# Side-chain edits to a minibinder against a cyanobacterial polyketide cyclase

The target was a polyketide cyclase from unclassified Cyanobacteriota, possibly a single domain of it.

Target sequence: MVNSFKLLCVKITLKLEMSINQYSFVTLWKIAAPLQDVWEAIEDSNNLPSWWPAVLSVNTIAEGNADGIGRKEQQTWRGILPYQLSFLIKITSVDYLKSIEFAASGDLEGIGKWTFIDEGNWVTLQHDWQVKTTQQWLNVLTPVLKPLLAWNHDEIMRWGAKGLAQKLSAKLIQY

Starting binder sequence: QSLPENEPQYYKEGQAIMRTFLQRLKASGNVDDPEIKKDFFAELAAFYKKYNVPEEYRRKLAAHLKVMFDKLRKEKQ

In silico complex, binder last:
Amino acid sequence: MVNSFKLLCVKITLKLEMSINQYSFVTLWKIAAPLQDVWEAIEDSNNLPSWWPAVLSVNTIAEGNADGIGRKEQQTWRGILPYQLSFLIKITSVDYLKSIEFAASGDLEGIGKWTFIDEGNWVTLQHDWQVKTTQQWLNVLTPVLKPLLAWNHDEIMRWGAKGLAQKLSAKLIQY
Amino acid sequence: QSLPENEPQYYKEGQAIMRTFLQRLKASGNVDDPEIKKDFFAELAAFYKKYNVPEEYRRKLAAHLKVMFDKLRKEKQ
């Protein structure tokens, strides 16, 4: 039988080790557009490549239920750095017009969440992203590359904010 | 082959090299300061030799650093 104390020690050690290659990002976009339009643009992930330059492709692998929960998509992304990331997204929770939660596996492993807040004259769209990188060469280089990887994420999100605003013909208040 | 990415000291030493470099660049205001760049690449070379990092990965790092330098130059203009 596995000792509960030893299992906890392993989990704590793994958590400390995971912090080395682990990233936690929070991004806020404020977009003067109707909540419904913002929701539909984000929820319609097959069309992300049409307006978000960092999204190279999205391919549906499995459909979800009527609410979209359980939908799986293979996605390929590239920012400003000379590498691509390919990972599977699984939709894990959908609260209509309020939030979309998802899990990633592949070149990135972790969880993310879109939160939609209707401010009346604009929508505040929050993106939470807690992931680790899984490619060996990237993990070996992380001690030096980590600020560049964080910067790459920030640029990707800036492109997304601008792309969404253009798609919706909306004023981008903050990003 | 055995790679060092899970060793805490490897991570801390690599981070310190990059942090020192970026702090010196910010203070000098010159992305292409020859002494800052010389020190940075010398520290990187010694670091990767110490931990026996594959040469292939060093080449990938060089490509990424080039993107960083190009961006920093553009933002100073």

All structures and outcomes below were computed with a structural model and have not been checked by experiment.

## 1. Y48F+M68F

Y48F+M68F gave a predicted gain over the starting design and became the baseline. In binder helix 2, Y48 had made no consistent contact, whereas F48, lacking the hydroxyl, met target L141. In helix 3, F68 kept the methionine's contact with target L148 and also reached W151. Either nonpolar addition may have helped, although binder Y57 lost its hydrogen bond to target Q136.

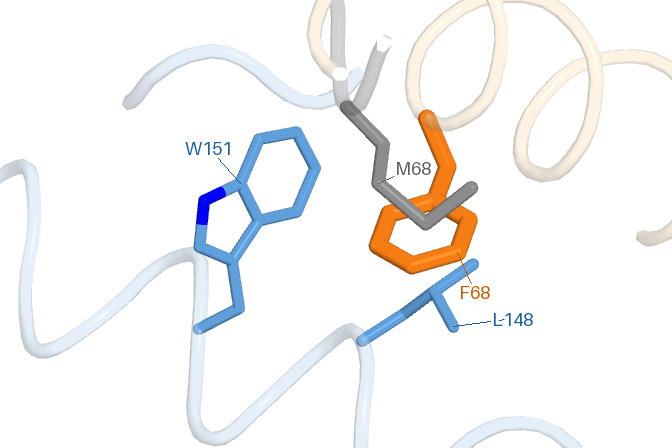
M68F beside target L148 and W151, with the old side chain in gray, the new one in orange and target residues in blue. Throughout, dashed lines are the polar contacts of just the one model drawn; only those that persist from model to model count as bonds in the text.

## 2. F48L

Computed binding fell sharply with F48L, and the baseline was kept. The leucine did not maintain the contact with target L141, and the binder moved on the target. Since leucine is also hydrophobic, the length or flat shape of the phenyl ring probably mattered.

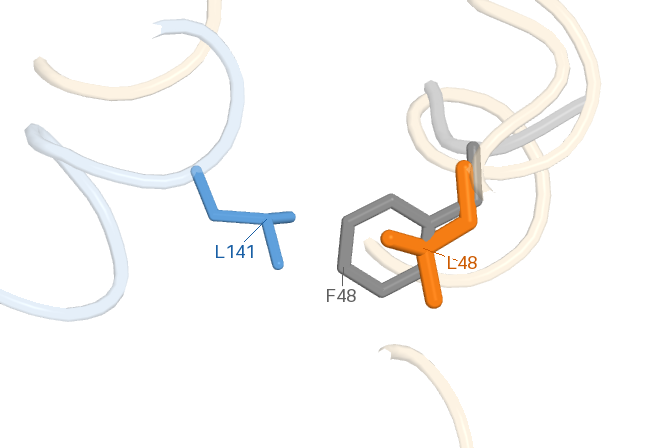
F48L and target L141.

## 3. Y57F+L65F+V67Y

The calculation strongly disfavored Y57F+L65F+V67Y, all in helix 3, so the mutant was dropped. F57 retained target W137, V140 and L141 and added Q136. F65 lay against target V144 and L148, where leucine had only grazed L148, and binder K71 formed a salt bridge with target E155. However, of the target loop residues I80, L81 and P82 that V67 had covered, Y67 kept only P82. A poor fit there could have outweighed the new contacts, but no edit was tested alone.

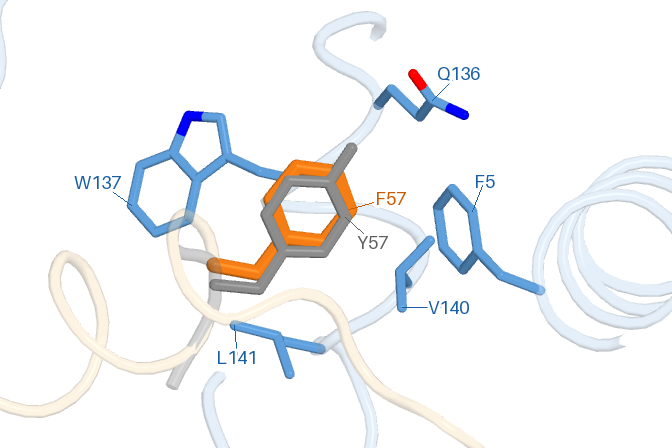
Y57F with target Q136, W137, V140 and L141.

## 4. Q15I

Q15I produced a large predicted loss and was discarded. Q15, in helix 1, had rested against target P143, but with isoleucine the model could not place the binder reliably. A β-branched side chain may fit poorly here, although the original contact hardly explains so large an effect.

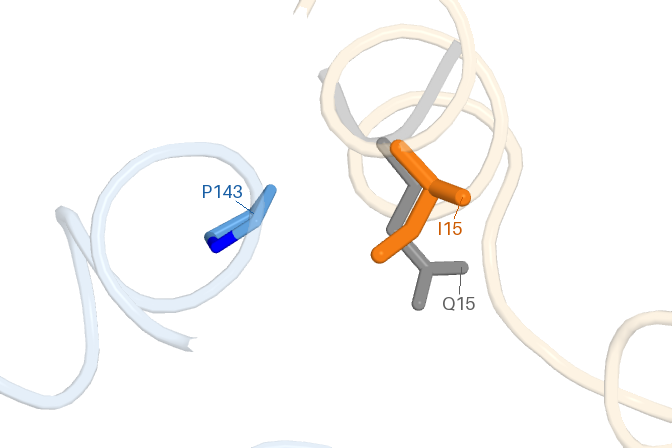
Q15I and target P143.

## 5. K71H

With K71H, computed binding went up, and this mutant became the baseline. Both side chains touched target W151 from helix 3, so the gain did not come from a new partner. A compact, mostly uncharged ring may suit the tryptophan better than a flexible, charged lysine.

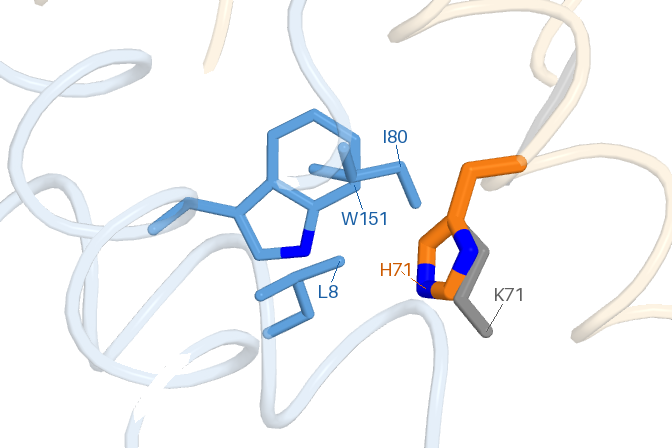
K71H with target L8, I80 and W151.

## 6. L3M+Y11F

L3M+Y11F made no appreciable difference to predicted binding and was not adopted. In the binder's N-terminal loop, L3 had contacted target Q136 and V140, while M3 merely brushed Q136. In helix 1, F11 preserved the tyrosine's contacts with target I20, T142 and P143. Unless the edits offset each other, neither the leucine nor the hydroxyl contributed much.

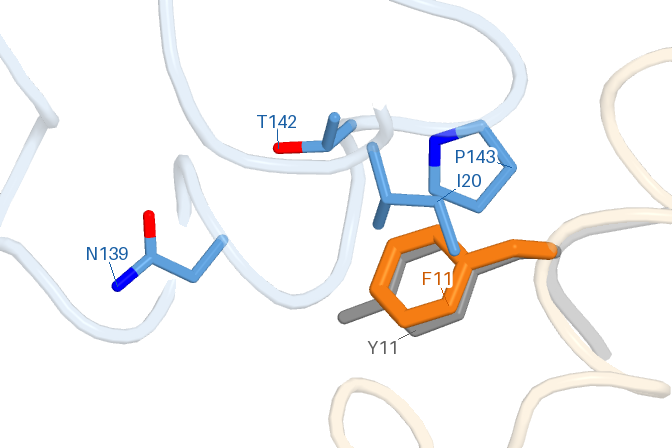
Y11F with target I20, T142 and P143.

## 7. Y11E+H64F+F68Y

Y11E+H64F+F68Y was favored by the calculation, and all three edits entered the baseline. E11 kept target I20 and P143 but gave up T142. In helix 3, F64 occupied the histidine's site among target L81, P82, Y83, W137 and L145, a largely hydrophobic group that plausibly suits a nonpolar ring. Y68 retained target L148 and W151 but lost a contact that F68 had made with I12. Binder Q15 also reached target I20, and binder L22 reached P147. The gain could not be assigned to one edit.

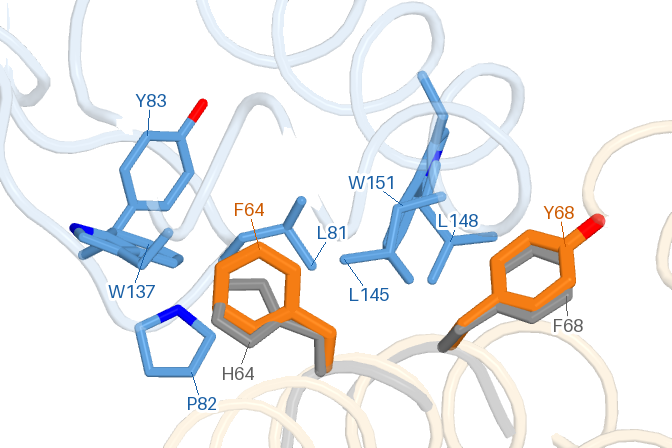
H64F and F68Y with target L81, P82, Y83, W137, L145, L148 and W151.

## 8. Q15M+L61R+Y68A

A large predicted loss followed Q15M+L61R+Y68A, and the baseline stood. The mutant had no dependable modelled placement, so only the old contacts offered clues. Q15 had adjoined target I20 and P143. In helix 3, L61 had sat against target L141, V144 and L145, an unpromising setting for a charged arginine, and alanine removed the ring that had covered target L148 and W151. Any of these changes could have contributed.

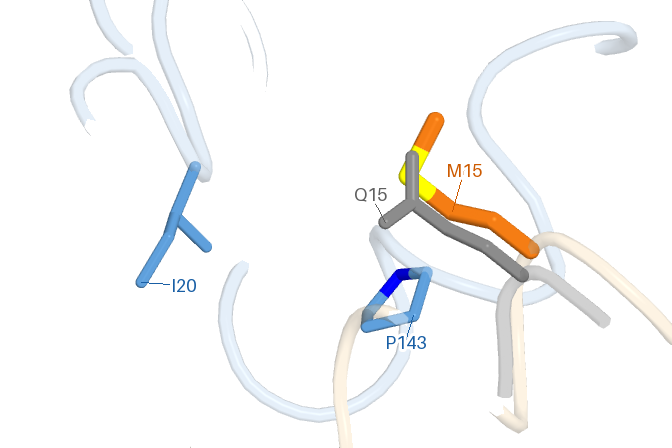
Q15M with target I20 and P143.

## 9. Y10R+Q15D

Computed binding went down with Y10R+Q15D, both in helix 1, and neither edit was kept. R10 still hydrogen-bonded to the target V140 backbone but lacked the tyrosine's packing against V140 and P143. The shorter, charged D15 lost target I20 and the backbone hydrogen bond with P143, which it now only skimmed. Other contacts rearranged, and binder F48 left target L141. Charged side chains apparently covered this nonpolar stretch less well.

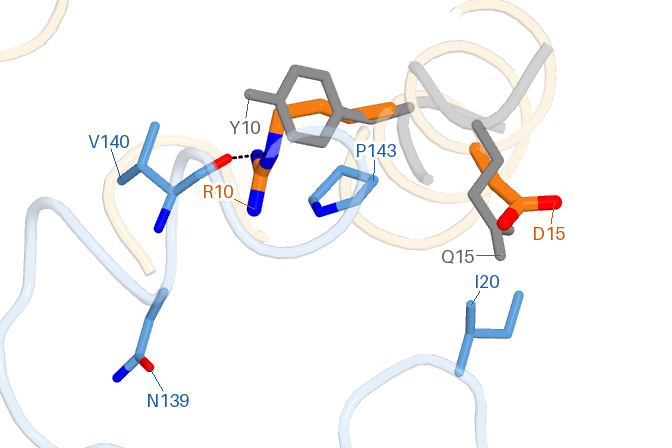
Y10R and Q15D with target I20, N139, V140 and P143.

## 10. G14I

G14I was heavily disfavored by the calculation and was set aside. The helix 1 glycine had made only marginal contact with target P143 and V144, and isoleucine pressed against both. Yet binder L3 lost target V140, Y10 lost P143 and E11 lost I20, while new contacts formed with target S4, I12 and L16. The added bulk probably wedged helix 1 out of its close approach.

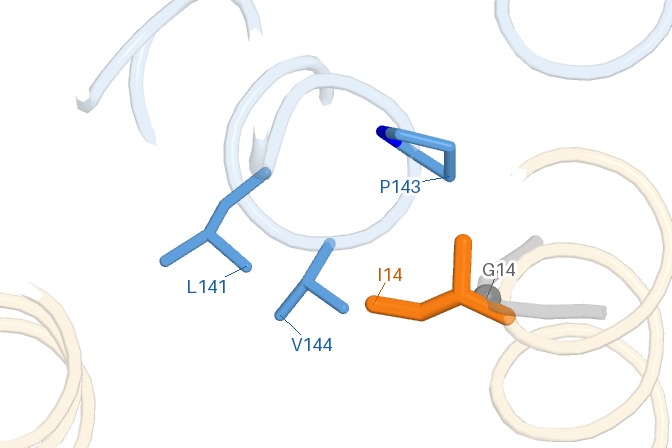
G14I with target L141, P143 and V144.

## 11. L3F+G14P+F64I

For L3F+G14P+F64I, the calculation returned a loss, leaving the baseline in place. F3 exchanged target Q136 and V140 for a faint contact with target K11, whereas I64 kept the phenylalanine's partners. P14 met target P143 and V144, but the binder was repositioned, and its E11 and Q15 lost contacts with target P143 and I20. Proline adds bulk and disrupts helical hydrogen bonding, making it a plausible, unisolated cause.

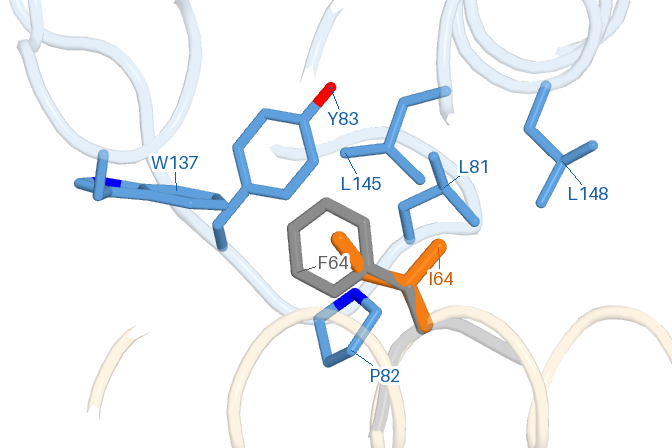
F64I with target L81, P82, Y83, W137 and L145.

## 12. L65Q

L65Q lowered computed binding and was not carried forward. Both leucine and glutamine lay just within reach of target L148. Farther away, binder E11 lost target P143, Q15 lost its backbone hydrogen bond and V53 lost V140, although F48 gained V144. The effect seemed indirect, perhaps because leucine helped hold the binder's helices together.

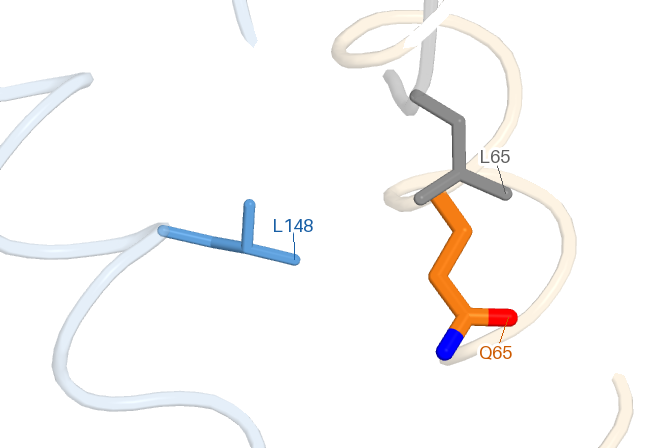
L65Q and target L148.

## 13. G14A+H71Y

Computed binding dropped steeply with G14A+H71Y, so the baseline was retained. Y71 kept target W151 and extended to L8 and E155. A14 touched target P143, but binder Y10, E11 and Q15 lost packing against target V140, P143 and I20, respectively. This resembled the disturbance of helix 1 seen with G14I, suggesting that even a methyl group was too much.

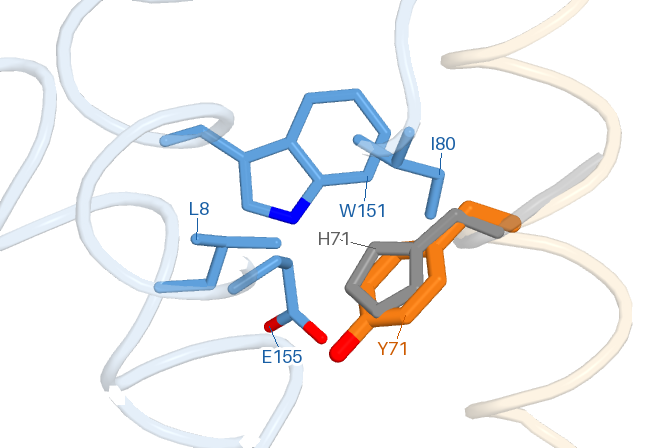
H71Y with target L8, W151 and E155.

## 14. P4M+Q15V+L44F

The calculation disfavored P4M+Q15V+L44F, and its edits were dropped. In the N-terminal loop, M4 lost the proline's light contact with target V140. V15 kept target P143 and the backbone hydrogen bond but no longer reached I20. In helix 2, F44 met target V144 as leucine had. Binder L3, V53 and L61 also lost contacts, so the cause could not be localized.

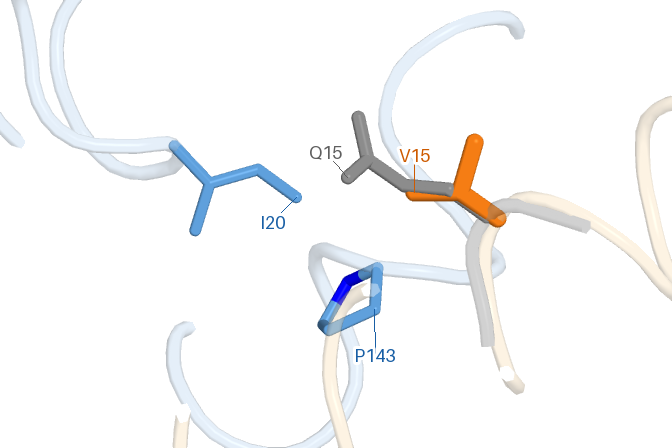
Q15V with target I20 and P143.

## 15. F64M

F64M left computed binding essentially unchanged, and the baseline kept F64. Methionine contacted target L81, P82, Y83, W137 and L145 just as phenylalanine had, although binder L61 lost target V144. The site evidently did not require an aromatic ring.

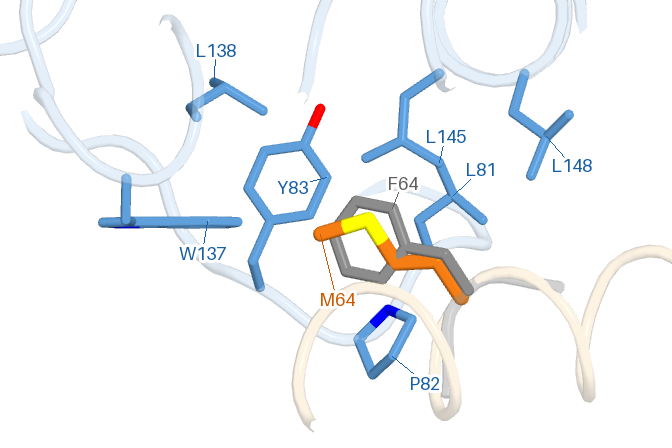
F64M with target L81, P82, Y83, W137 and L145.

## 16. H71Y

On its own, H71Y was neutral in the calculation and was not adopted. Tyrosine, like histidine, rested against target W151, so either ring appeared adequate. This pointed to G14A, alone or in combination, as the source of the large predicted loss in mutant 13.

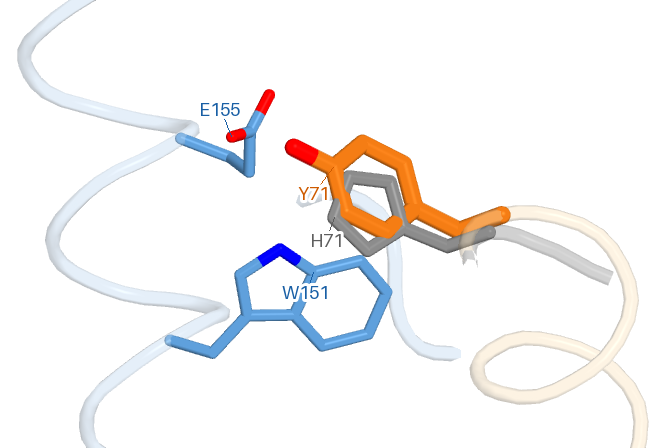
H71Y with target W151 and E155.

## 17. F64H+Y68M

F64H+Y68M brought a predicted loss, and the baseline remained. Both edits restored starting residues. H64 had the same partners as F64 but returned polar atoms to a hydrophobic site. M68 kept target L148 and lost W151, and binder V53 lost target V140. The result mirrored the predicted gains in mutants 1 and 7 without separating the two positions.

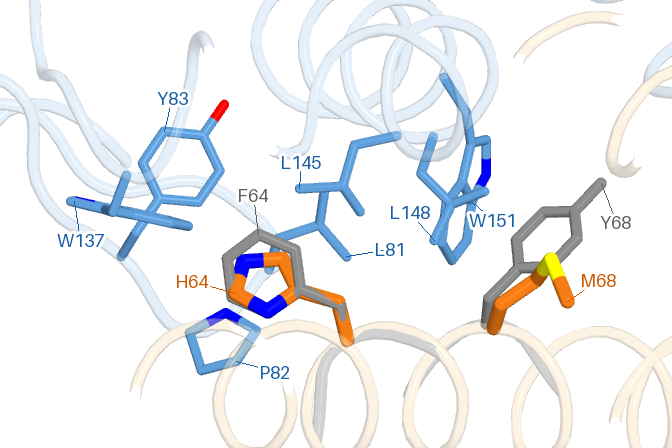
F64H and Y68M with target L81, P82, Y83, W137, L145, L148 and W151.

## 18. F64I

Neither a gain nor a loss was predicted for F64I, and the baseline was kept. Isoleucine preserved the contacts with target L81, P82, Y83, W137 and L145, while binder V67 lost target W151. This tolerance implicated L3F, G14P or the combination of edits in mutant 11.

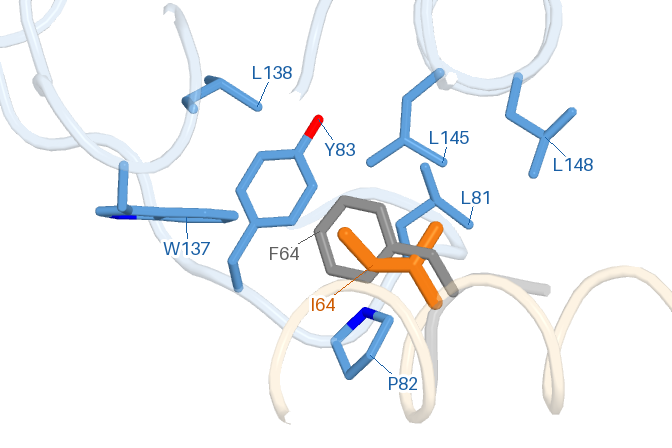
F64I with target L81, P82, Y83, W137 and L145.

## Final design and what the predictions favor

Mutant 7 was the best design overall. It carried Y11E+Y48F+H64F+M68Y+K71H, had a confidently modelled interface and showed a large predicted gain over the start.

Final binder sequence: QSLPENEPQYEKEGQAIMRTFLQRLKASGNVDDPEIKKDFFAELAAFFKKYNVPEEYRRKLAAFLKVYFDHLRKEKQ

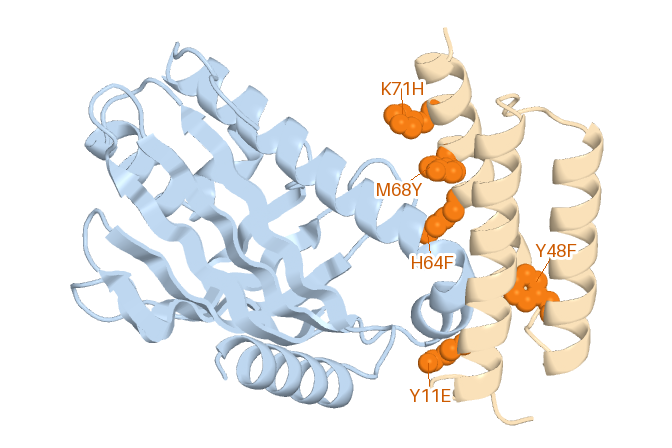
The final complex, with the target in pale blue, the binder in pale orange and side chains that differ from the start as orange spheres.

The predictions favored nonpolar coverage of the target's helical residues from W137 to W151 and the loop from I80 to Y83. At binder position 48, phenylalanine against target L141 was strongly preferred to leucine. Position 64 accepted phenylalanine, methionine or isoleucine about equally. Near target W151, the favored designs had rings: phenylalanine or tyrosine at binder position 68, and histidine or tyrosine at 71. Binder Y57, L61 and V67 supplied further hydrophobic contact, though they were changed only in combinations.

Around target P143, the calculation favored a close approach by helix 1. Every mutant replacing binder G14 or Q15 lost computed binding, with large losses for isoleucine alone at either site. Binder Y10 offered both packing and a hydrogen bond to the target V140 backbone, whereas position 11 accommodated tyrosine, phenylalanine or glutamate.

The predictions argued against any side chain at binder position 14, against glutamine in place of L65 and, less conclusively, against charge at 10, 15 or 61. Extra contacts brought no predicted benefit when they came at the expense of the existing fit.